The target is a DUF4258 domain-containing protein from Bacillales.

Target sequence: MEMKIIKKRLMQGKMMMSDHVGERMAKRGYTRKDLISCILQGELTETQYYNRRFGFVIEGFDADDSPMVVIVGFGKIKGTMKIITAMPPIADKFKRVI

Starting minibinder sequence: MALSYPSASVKAYGVNFGVLKVNGKYYVVSSESDDGPYKEYEGLSDDEIEKALSRMVMAEEFDTEEEAEKFMKEMYDFAEKLYKEENQ

This is the structural model for those sequences.
């Protein structure tokens, strides 16, 4: 998976978020603009494979230019992707920015 | 449903962008379809469209047409920048 493909899926309207995930993101204080900003400006830093599912870890910045992480995966419909979760950045990964 | 003015389609990086008015709010929509960004919403009620848009991360909601068009322009410019960087 290349980062340019993930960004293209978002811009194509093929990046999805279930109602359940959307409610969780909102409770964590993440808006759609935060998710969009992180993905479009972000870098694919890790590919996870767990329980037969891929997770693509994207490190970027929210709409206020604060660091954040978004994890995306393959959607249910072929050619789509989905938001798995979003979180603050992991401390180890921030040390690499310096 | 209001697929009315000022819906505009802007194509960059193999995507089409547009602005859709639904239930008094404005959304930036996008699609890879050659038929433009509005085709998949034809024949749907406003409530059905709102439900579909609620699950699309790209479908940001705006109170005014001007805000939606500004965001669409930003997304178009970003898509164009990515295309140029990819093809350098």
């Amino acid at each position: 998976m290349e980062m340019k493909i993930i960004k293209k899926r978002l811009m194509q309207g093929k990046m999805m978020m279930s109602d359940h995930v959307g409610e969780r993101m909102a409770k964590r204080g993440y808006t759609r603009k935060d998710l969009i900003s992180c993905i479009l400006q972000g870098e694919l830093t890790e590919t996870q494979y767990y329980n037969r599912r891929f997770g693509f870890v994207i490190e970027g910045f929210d709409a206020d230019d604060s660091p954040m992480v978004v994890i995306v995966g393959f959607g249910k419909i072929k050619g789509t992707m989905k938001i798995i979760t979003a979180m603050p950045p992991i401390a180890d990964k921030f040390k690499r920015v310096i | 449903m209001a697929l009315s003015y000022p819906s505009a389609s802007v194509k960059a990086y193999g995507v089409n962008f547009g602005v859709l008015k639904v239930n008094g709010k404005y959304y930036v929509v996008s699609s890879e379809s050659d038929d433009g960004p509005y085709k998949e919403y034809e024949g749907l009620s406003d409530d059905e469209i709102e439900k579909a848009l609620s699950r699309m991360v790209m479908a940001e909601e705006f109170d005014t047409e001007e805000e939606a068009e500004k965001f669409m322009k930003e997304m178009y410019d970003f898509a164009e920048k990515l295309y140029k960087e990819e093809n350098q």

All structures and outcomes below are a model's predictions, plausible but untested by experiment.

The first trial made the binder edits Ser31→Ala and Met56→Phe, and ranked worse than the starting design, which remained the reference. Position 31 only grazed target Gln12 either way, and Phe56 kept methionine's contacts with target Gly13, Met16 and Arg32. However, binder Val57 lost contact with target Met16, so the rigid ring may have disturbed its neighbour.

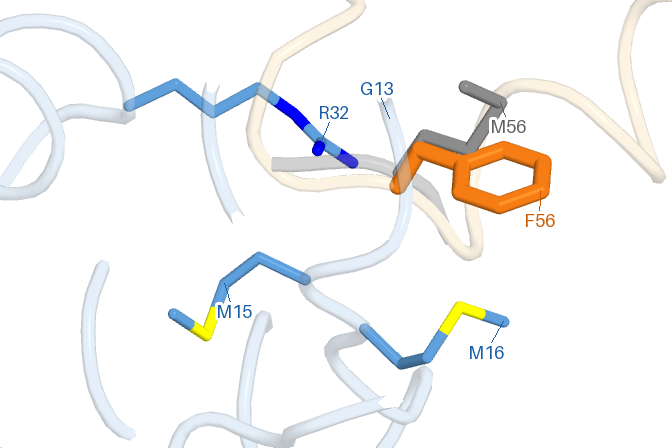
Met56→Phe beside target Gly13, Met16 and Arg32, with the old side chain gray, the new one orange and target residues blue. Throughout, dashed lines are the polar contacts of just the one model drawn; the text goes by what most predictions agree on, which may be fewer bonds.

Combining Met56→Phe with Met58→Pro and Glu60→Leu ranked far worse. The original residues had touched target Gly13, Met16, Arg32, Leu10 and Lys33, but the variant could not be placed reliably. Proline restricts the backbone and may have distorted this binder loop.

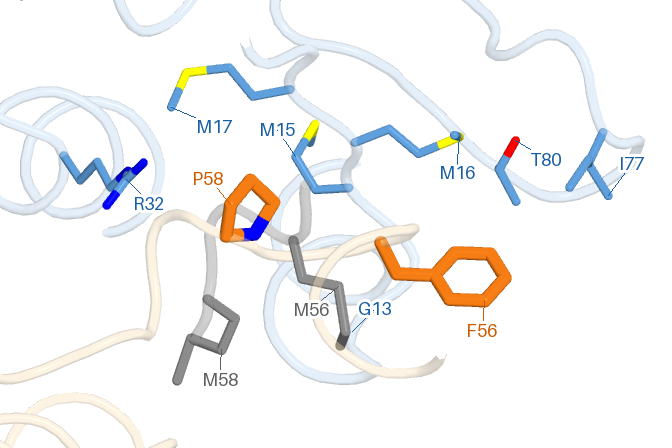
Met56→Phe and Met58→Pro near target Gly13, Met16 and Arg32.

Glu32→Leu with Val57→Lys also ranked far worse, and gave no dependable complex. The first edit removed the acid that had paired with target Lys14. The second put a charge where valine had nestled among target Leu10, Met15, Met16 and Ile83, probably a costly mismatch.

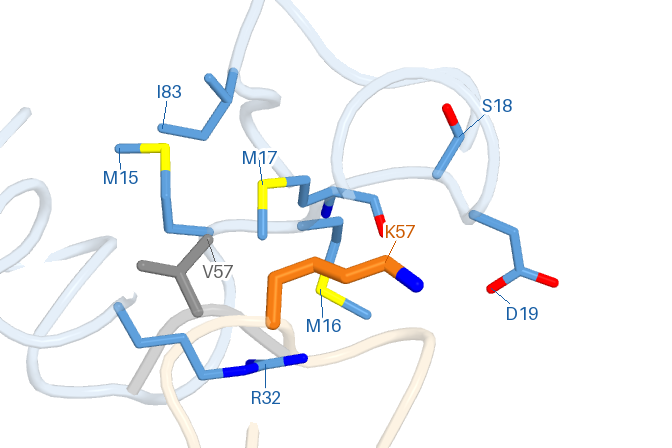
Val57→Lys overlaid on the reference pose, near target Met15, Met16 and Ile83.

With Met56→Asn and Met58→Tyr, the design ranked far worse. Its position on the target was uncertain, leaving no new contacts to inspect. A short amide and a bulky ring may have been poor substitutes for flexible methionines against target Met16 and Leu10.

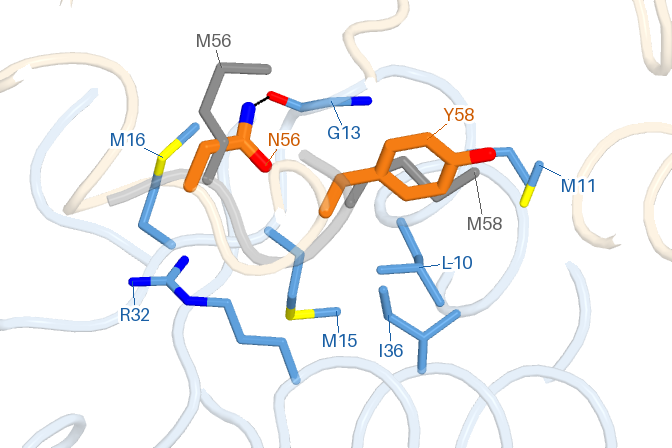
Met56→Asn and Met58→Tyr with target Leu10, Gly13, Met16 and Arg32.

The next trial joined Ser31→Ala, Arg55→Lys and Glu60→Leu, and ranked better. Lys55 kept the backbone hydrogen bond to target Met17 and added a salt bridge to target Asp19. Position 60 moved from target Lys33 to target Arg32 and Ile36, where leucine plausibly suited the nonpolar surface, while Ala31 still only brushed target Gln12. No edit was tested alone, and all three were carried into the new reference.

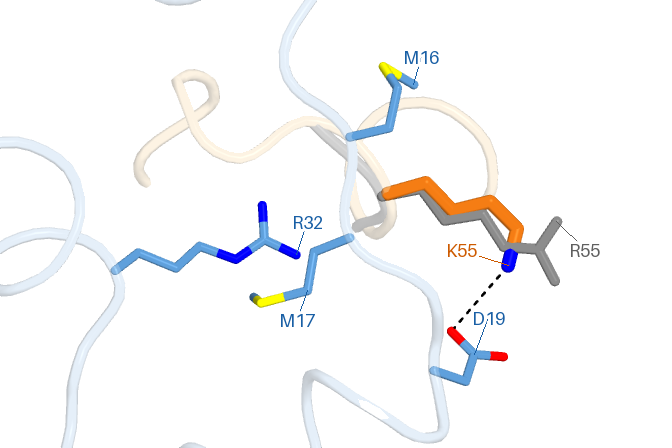
Arg55→Lys beside target Met17 and Asp19.

Adding Ser54→Val and Phe78→Met ranked better again. Val54 preserved a backbone hydrogen bond to target Arg32, which did not need serine's hydroxyl. Position 78 exchanged target Leu40 for target Met11, which binder Leu82 now also touched. Closer enclosure of that methionine may explain the gain, although the edits cannot be separated. Both entered the reference.

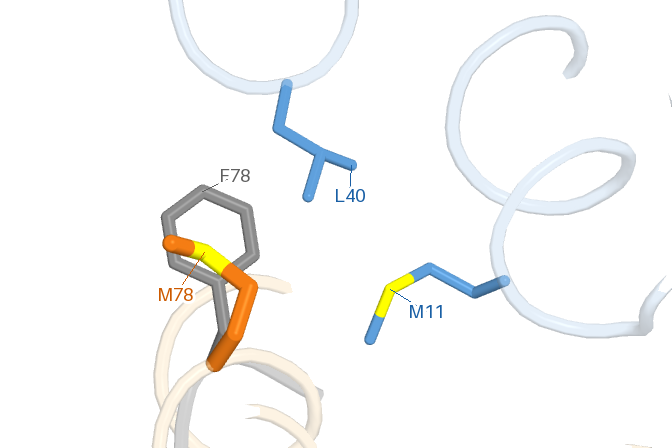
Phe78→Met with target Met11 and Leu40.

Against this reference, Lys55→Thr, Val57→Leu and Glu86→Asn ranked far worse. Thr55 held the backbone bond to target Met17, and Leu57 reached further, to target Leu35 and Ile36 among others, but left target Met16. Asn86 lacked the charge for glutamate's salt bridge to target Lys8. Wider contact at one position did not ensure a better design.

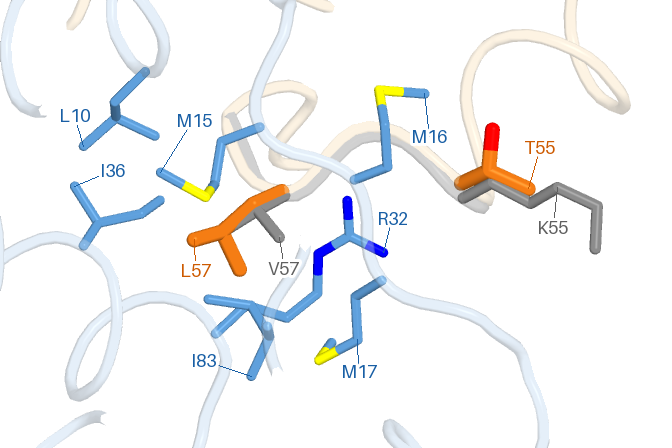
Val57→Leu and Lys55→Thr among target Leu10, Met15, Met17 and Ile36.

The pair Phe17→Met and Ser30→Asn ranked worse. Binder position 17 largely withdrew from target Met11. Ser30 had hydrogen-bonded to the backbone of target Met11 and Gly13, whereas the longer asparagine bonded to target Met11 and Gln12. A small hydroxyl may match that stretch of backbone more closely.

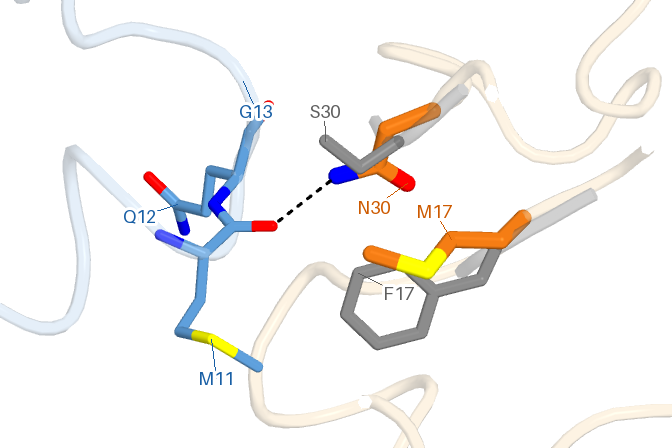
Ser30→Asn and Phe17→Met beside target Met11, Gln12 and Gly13.

A trial of Ala31→Ile, Met56→Leu and Met58→Ile ranked far worse. Ile31 made no lasting contact, Leu56 shifted from target Gly13 to target Met16, and Ile58 retained target Leu10 and Ile36. Binder Ser30 traded its original hydrogen bonds for one to target Gln12, suggesting that the branched side chains had shifted the local fit.

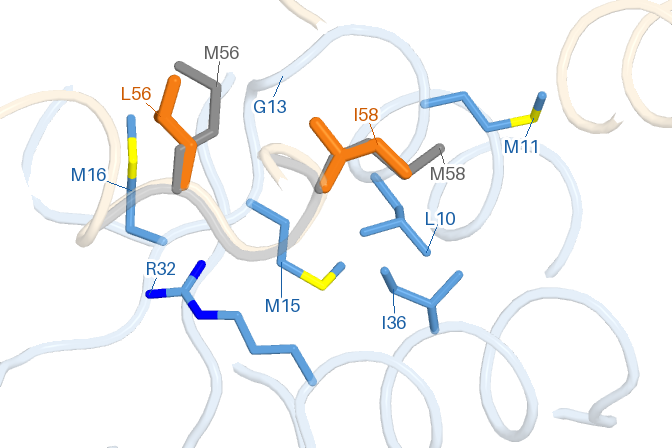
Met56→Leu and Met58→Ile near target Leu10, Gly13, Met16 and Ile36.

Val57→Phe together with Glu86→Gly ranked far worse. The ring touched a broad hydrophobic patch, but the backbone bonds from binder positions 57 and 55 to target Met15 and Met17 disappeared, as though its bulk had pushed the chains apart. Gly86 gave up the salt bridge to target Lys8 and scarcely reached target Lys4.

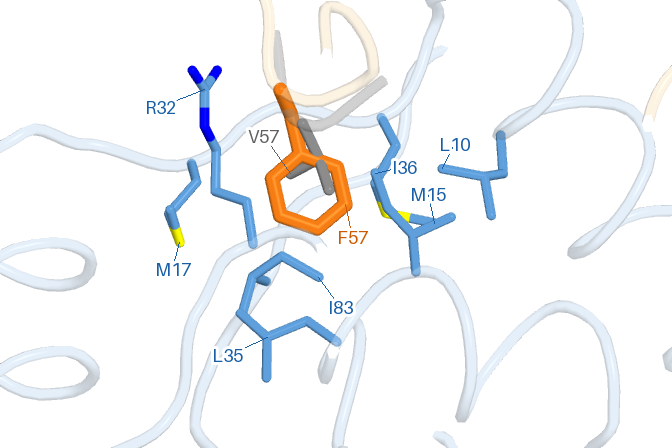
Val57→Phe among target Leu10, Met15, Met17, Leu35 and Ile83.

When Tyr13→Phe, Glu32→Asp and Lys55→Asn were combined, the result ranked far worse. Phe13 gained a backbone bond to target Lys8 but lost target Met11. Asp32 kept the salt bridge to target Lys14 without resting against it, and Asn55 added hydrogen bonds to target Met17 and Asp19. These new bonds apparently did not offset the lost packing and the broken bridge between binder Glu86 and target Lys8.

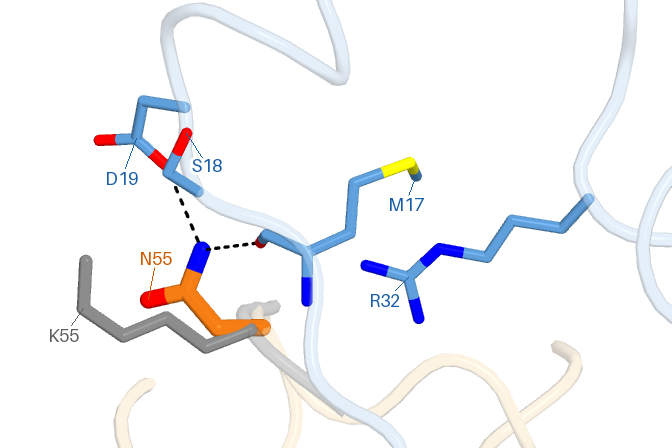
Lys55→Asn next to target Met17, Ser18 and Asp19.

The edits Val15→His, Lys55→Leu and Leu82→Met ranked far worse. Each position kept its partners, and Met82 added target Lys4, so their own contacts do not explain the drop. The cost may have been indirect, since binder Tyr13 left target Met11, and binder Gly14 and Ser30 lost hydrogen bonds to target Gln12 and Gly13, respectively.

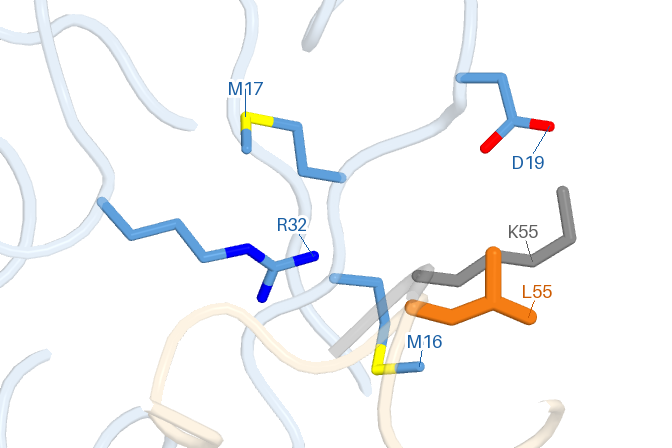
Lys55→Leu near target Met16, Met17 and Asp19.

Next came Glu32→Asp, Met58→Ile and Glu86→Gln, which ranked far worse. Ile58 touched target Leu10 and Ile36 as methionine had. The shorter Asp32 no longer paired with target Lys14, nor the neutral Gln86 with target Lys8, making the missing salt bridges a plausible cause.

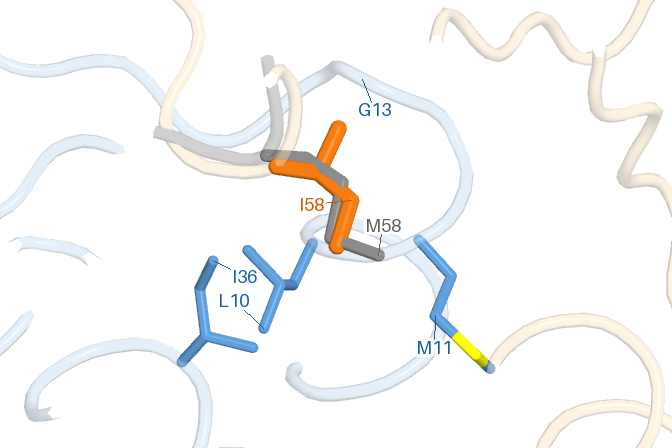
Met58→Ile beside target Leu10 and Ile36.

A variant carrying Ser30→Glu, Val57→Tyr and Leu82→Met ranked far worse, with no trustworthy arrangement on the target. Serine and valine had both sat close to the target's backbone, around Gly13 and Met15, where much larger side chains probably lacked room.

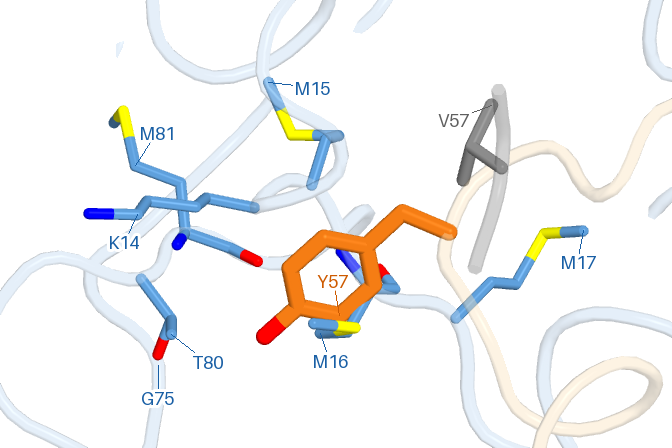
Val57→Tyr overlaid on the reference pose, near target Met15, Met16 and Met17.

Phe17→Met, Lys55→Trp and Met78→Thr ranked worse. Trp55 kept the backbone bond to target Met17 and leaned on target Ser18. Thr78 still touched target Met11 and binder Met75 joined it, but binder position 17 pulled back and binder Leu82 lost that contact. This rearranged cover may have fitted the target methionine less well.

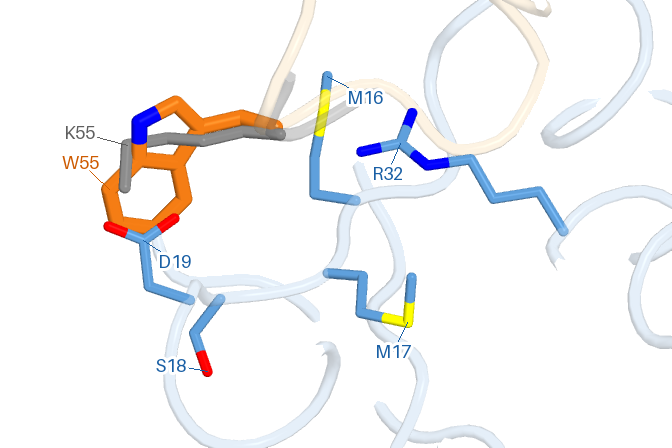
Lys55→Trp alongside target Met17, Ser18 and Asp19.

With Pro6→Val, Glu40→Leu and Met78→Phe, the design ranked far worse. Binder positions 6 and 40 made no consistent target contact before or after. Phe78 touched both target Met11 and Leu40, while binder Glu86 switched its salt bridge from target Lys8 to target Lys4. These contacts offer no clear explanation, and the loop edits may instead have affected the binder's fold.

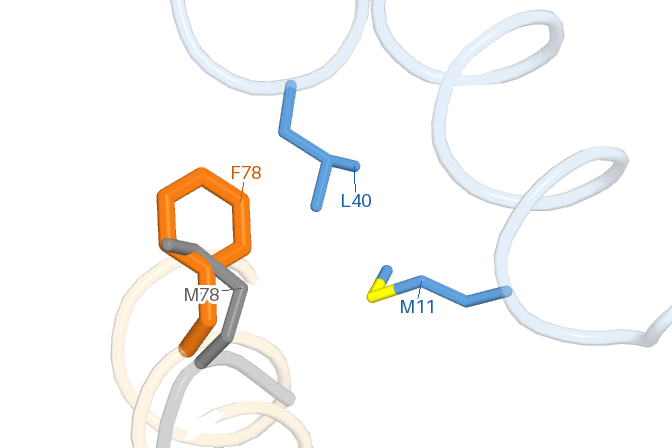
Met78→Phe with target Met11 and Leu40.

The combination of Phe17→Leu, Val57→Gln and Met78→Phe ranked far worse, and its binding geometry was unresolved. It altered two residues that had touched target Met11 and brought a polar amide to valine's hydrophobic site. Burying an amide without hydrogen-bond partners is generally unfavorable and may have contributed.

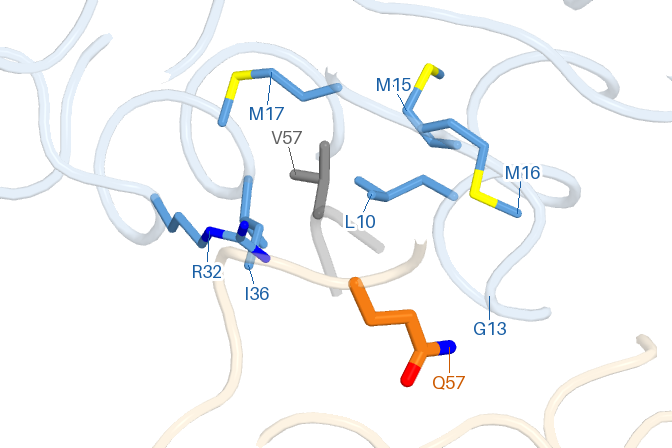
Val57→Gln overlaid on the reference pose, near target Leu10, Met15 and Met16.

Val15→Thr, Leu53→Ile and Leu82→Gln together ranked far worse. Thr15 kept target Met11 but lost target Gln12, and Ile53 lost a faint contact with target Arg32. Gln82 replaced packing against target Lys7 and Met11 with a hydrogen bond to that lysine. Reduced nonpolar contact, along with the loss of binder Glu32's salt bridge to target Lys14, could account for the result.

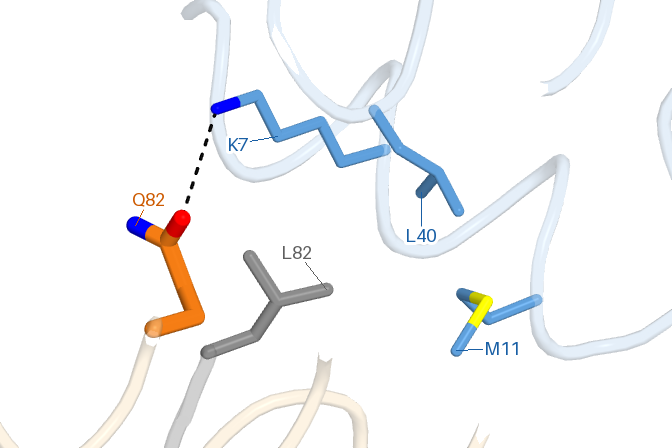
Leu82→Gln beside target Lys7, Met11 and Leu40.

The best design overall was therefore the reference from the sixth trial, carrying Ser31→Ala, Ser54→Val, Arg55→Lys, Glu60→Leu and Phe78→Met. It ranked far better than the start, and its interface was predicted with confidence.

Final sequence: MALSYPSASVKAYGVNFGVLKVNGKYYVVSAESDDGPYKEYEGLSDDEIEKALVKMVMALEFDTEEEAEKFMKEMYDMAEKLYKEENQ

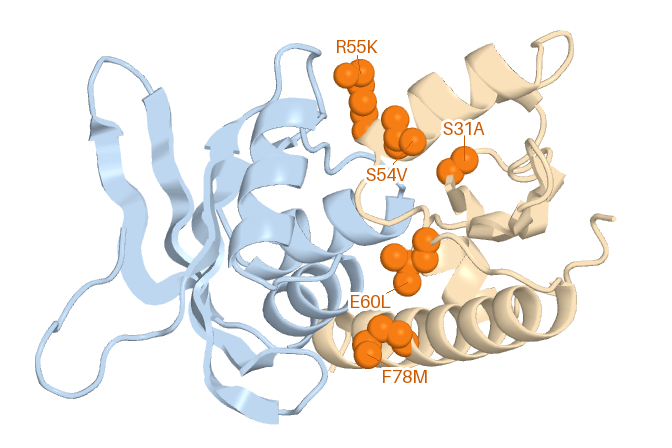
The whole final complex, with the target pale blue, the binder pale orange and side chains that differ from the start as orange spheres.

The predictions favor a binder that combines close backbone pairing with well-sized hydrophobic side chains, although each preference is inferred from grouped edits. Binder Val57 and Lys55 bonded to the backbone of target Met15 and Met17. Position 57 appears to need a small nonpolar residue, since every variant with a larger one ranked far worse. Nearby, the predictions favor flexible methionines at binder positions 56 and 58, and leucine at 60 against target Ile36. They also favor enclosing target Met11 with binder Tyr13, Val15, Phe17, Met78 and Leu82.

Among polar contacts, the predictions favor a small serine at binder position 30, and glutamates at 32 and 86 with the length and charge to pair with target Lys14 and Lys8. They argue against bulk or polarity at binder position 57, larger residues at 30, shortening or neutralizing those glutamates, and gaining new contacts at the expense of the established backbone hydrogen bonds.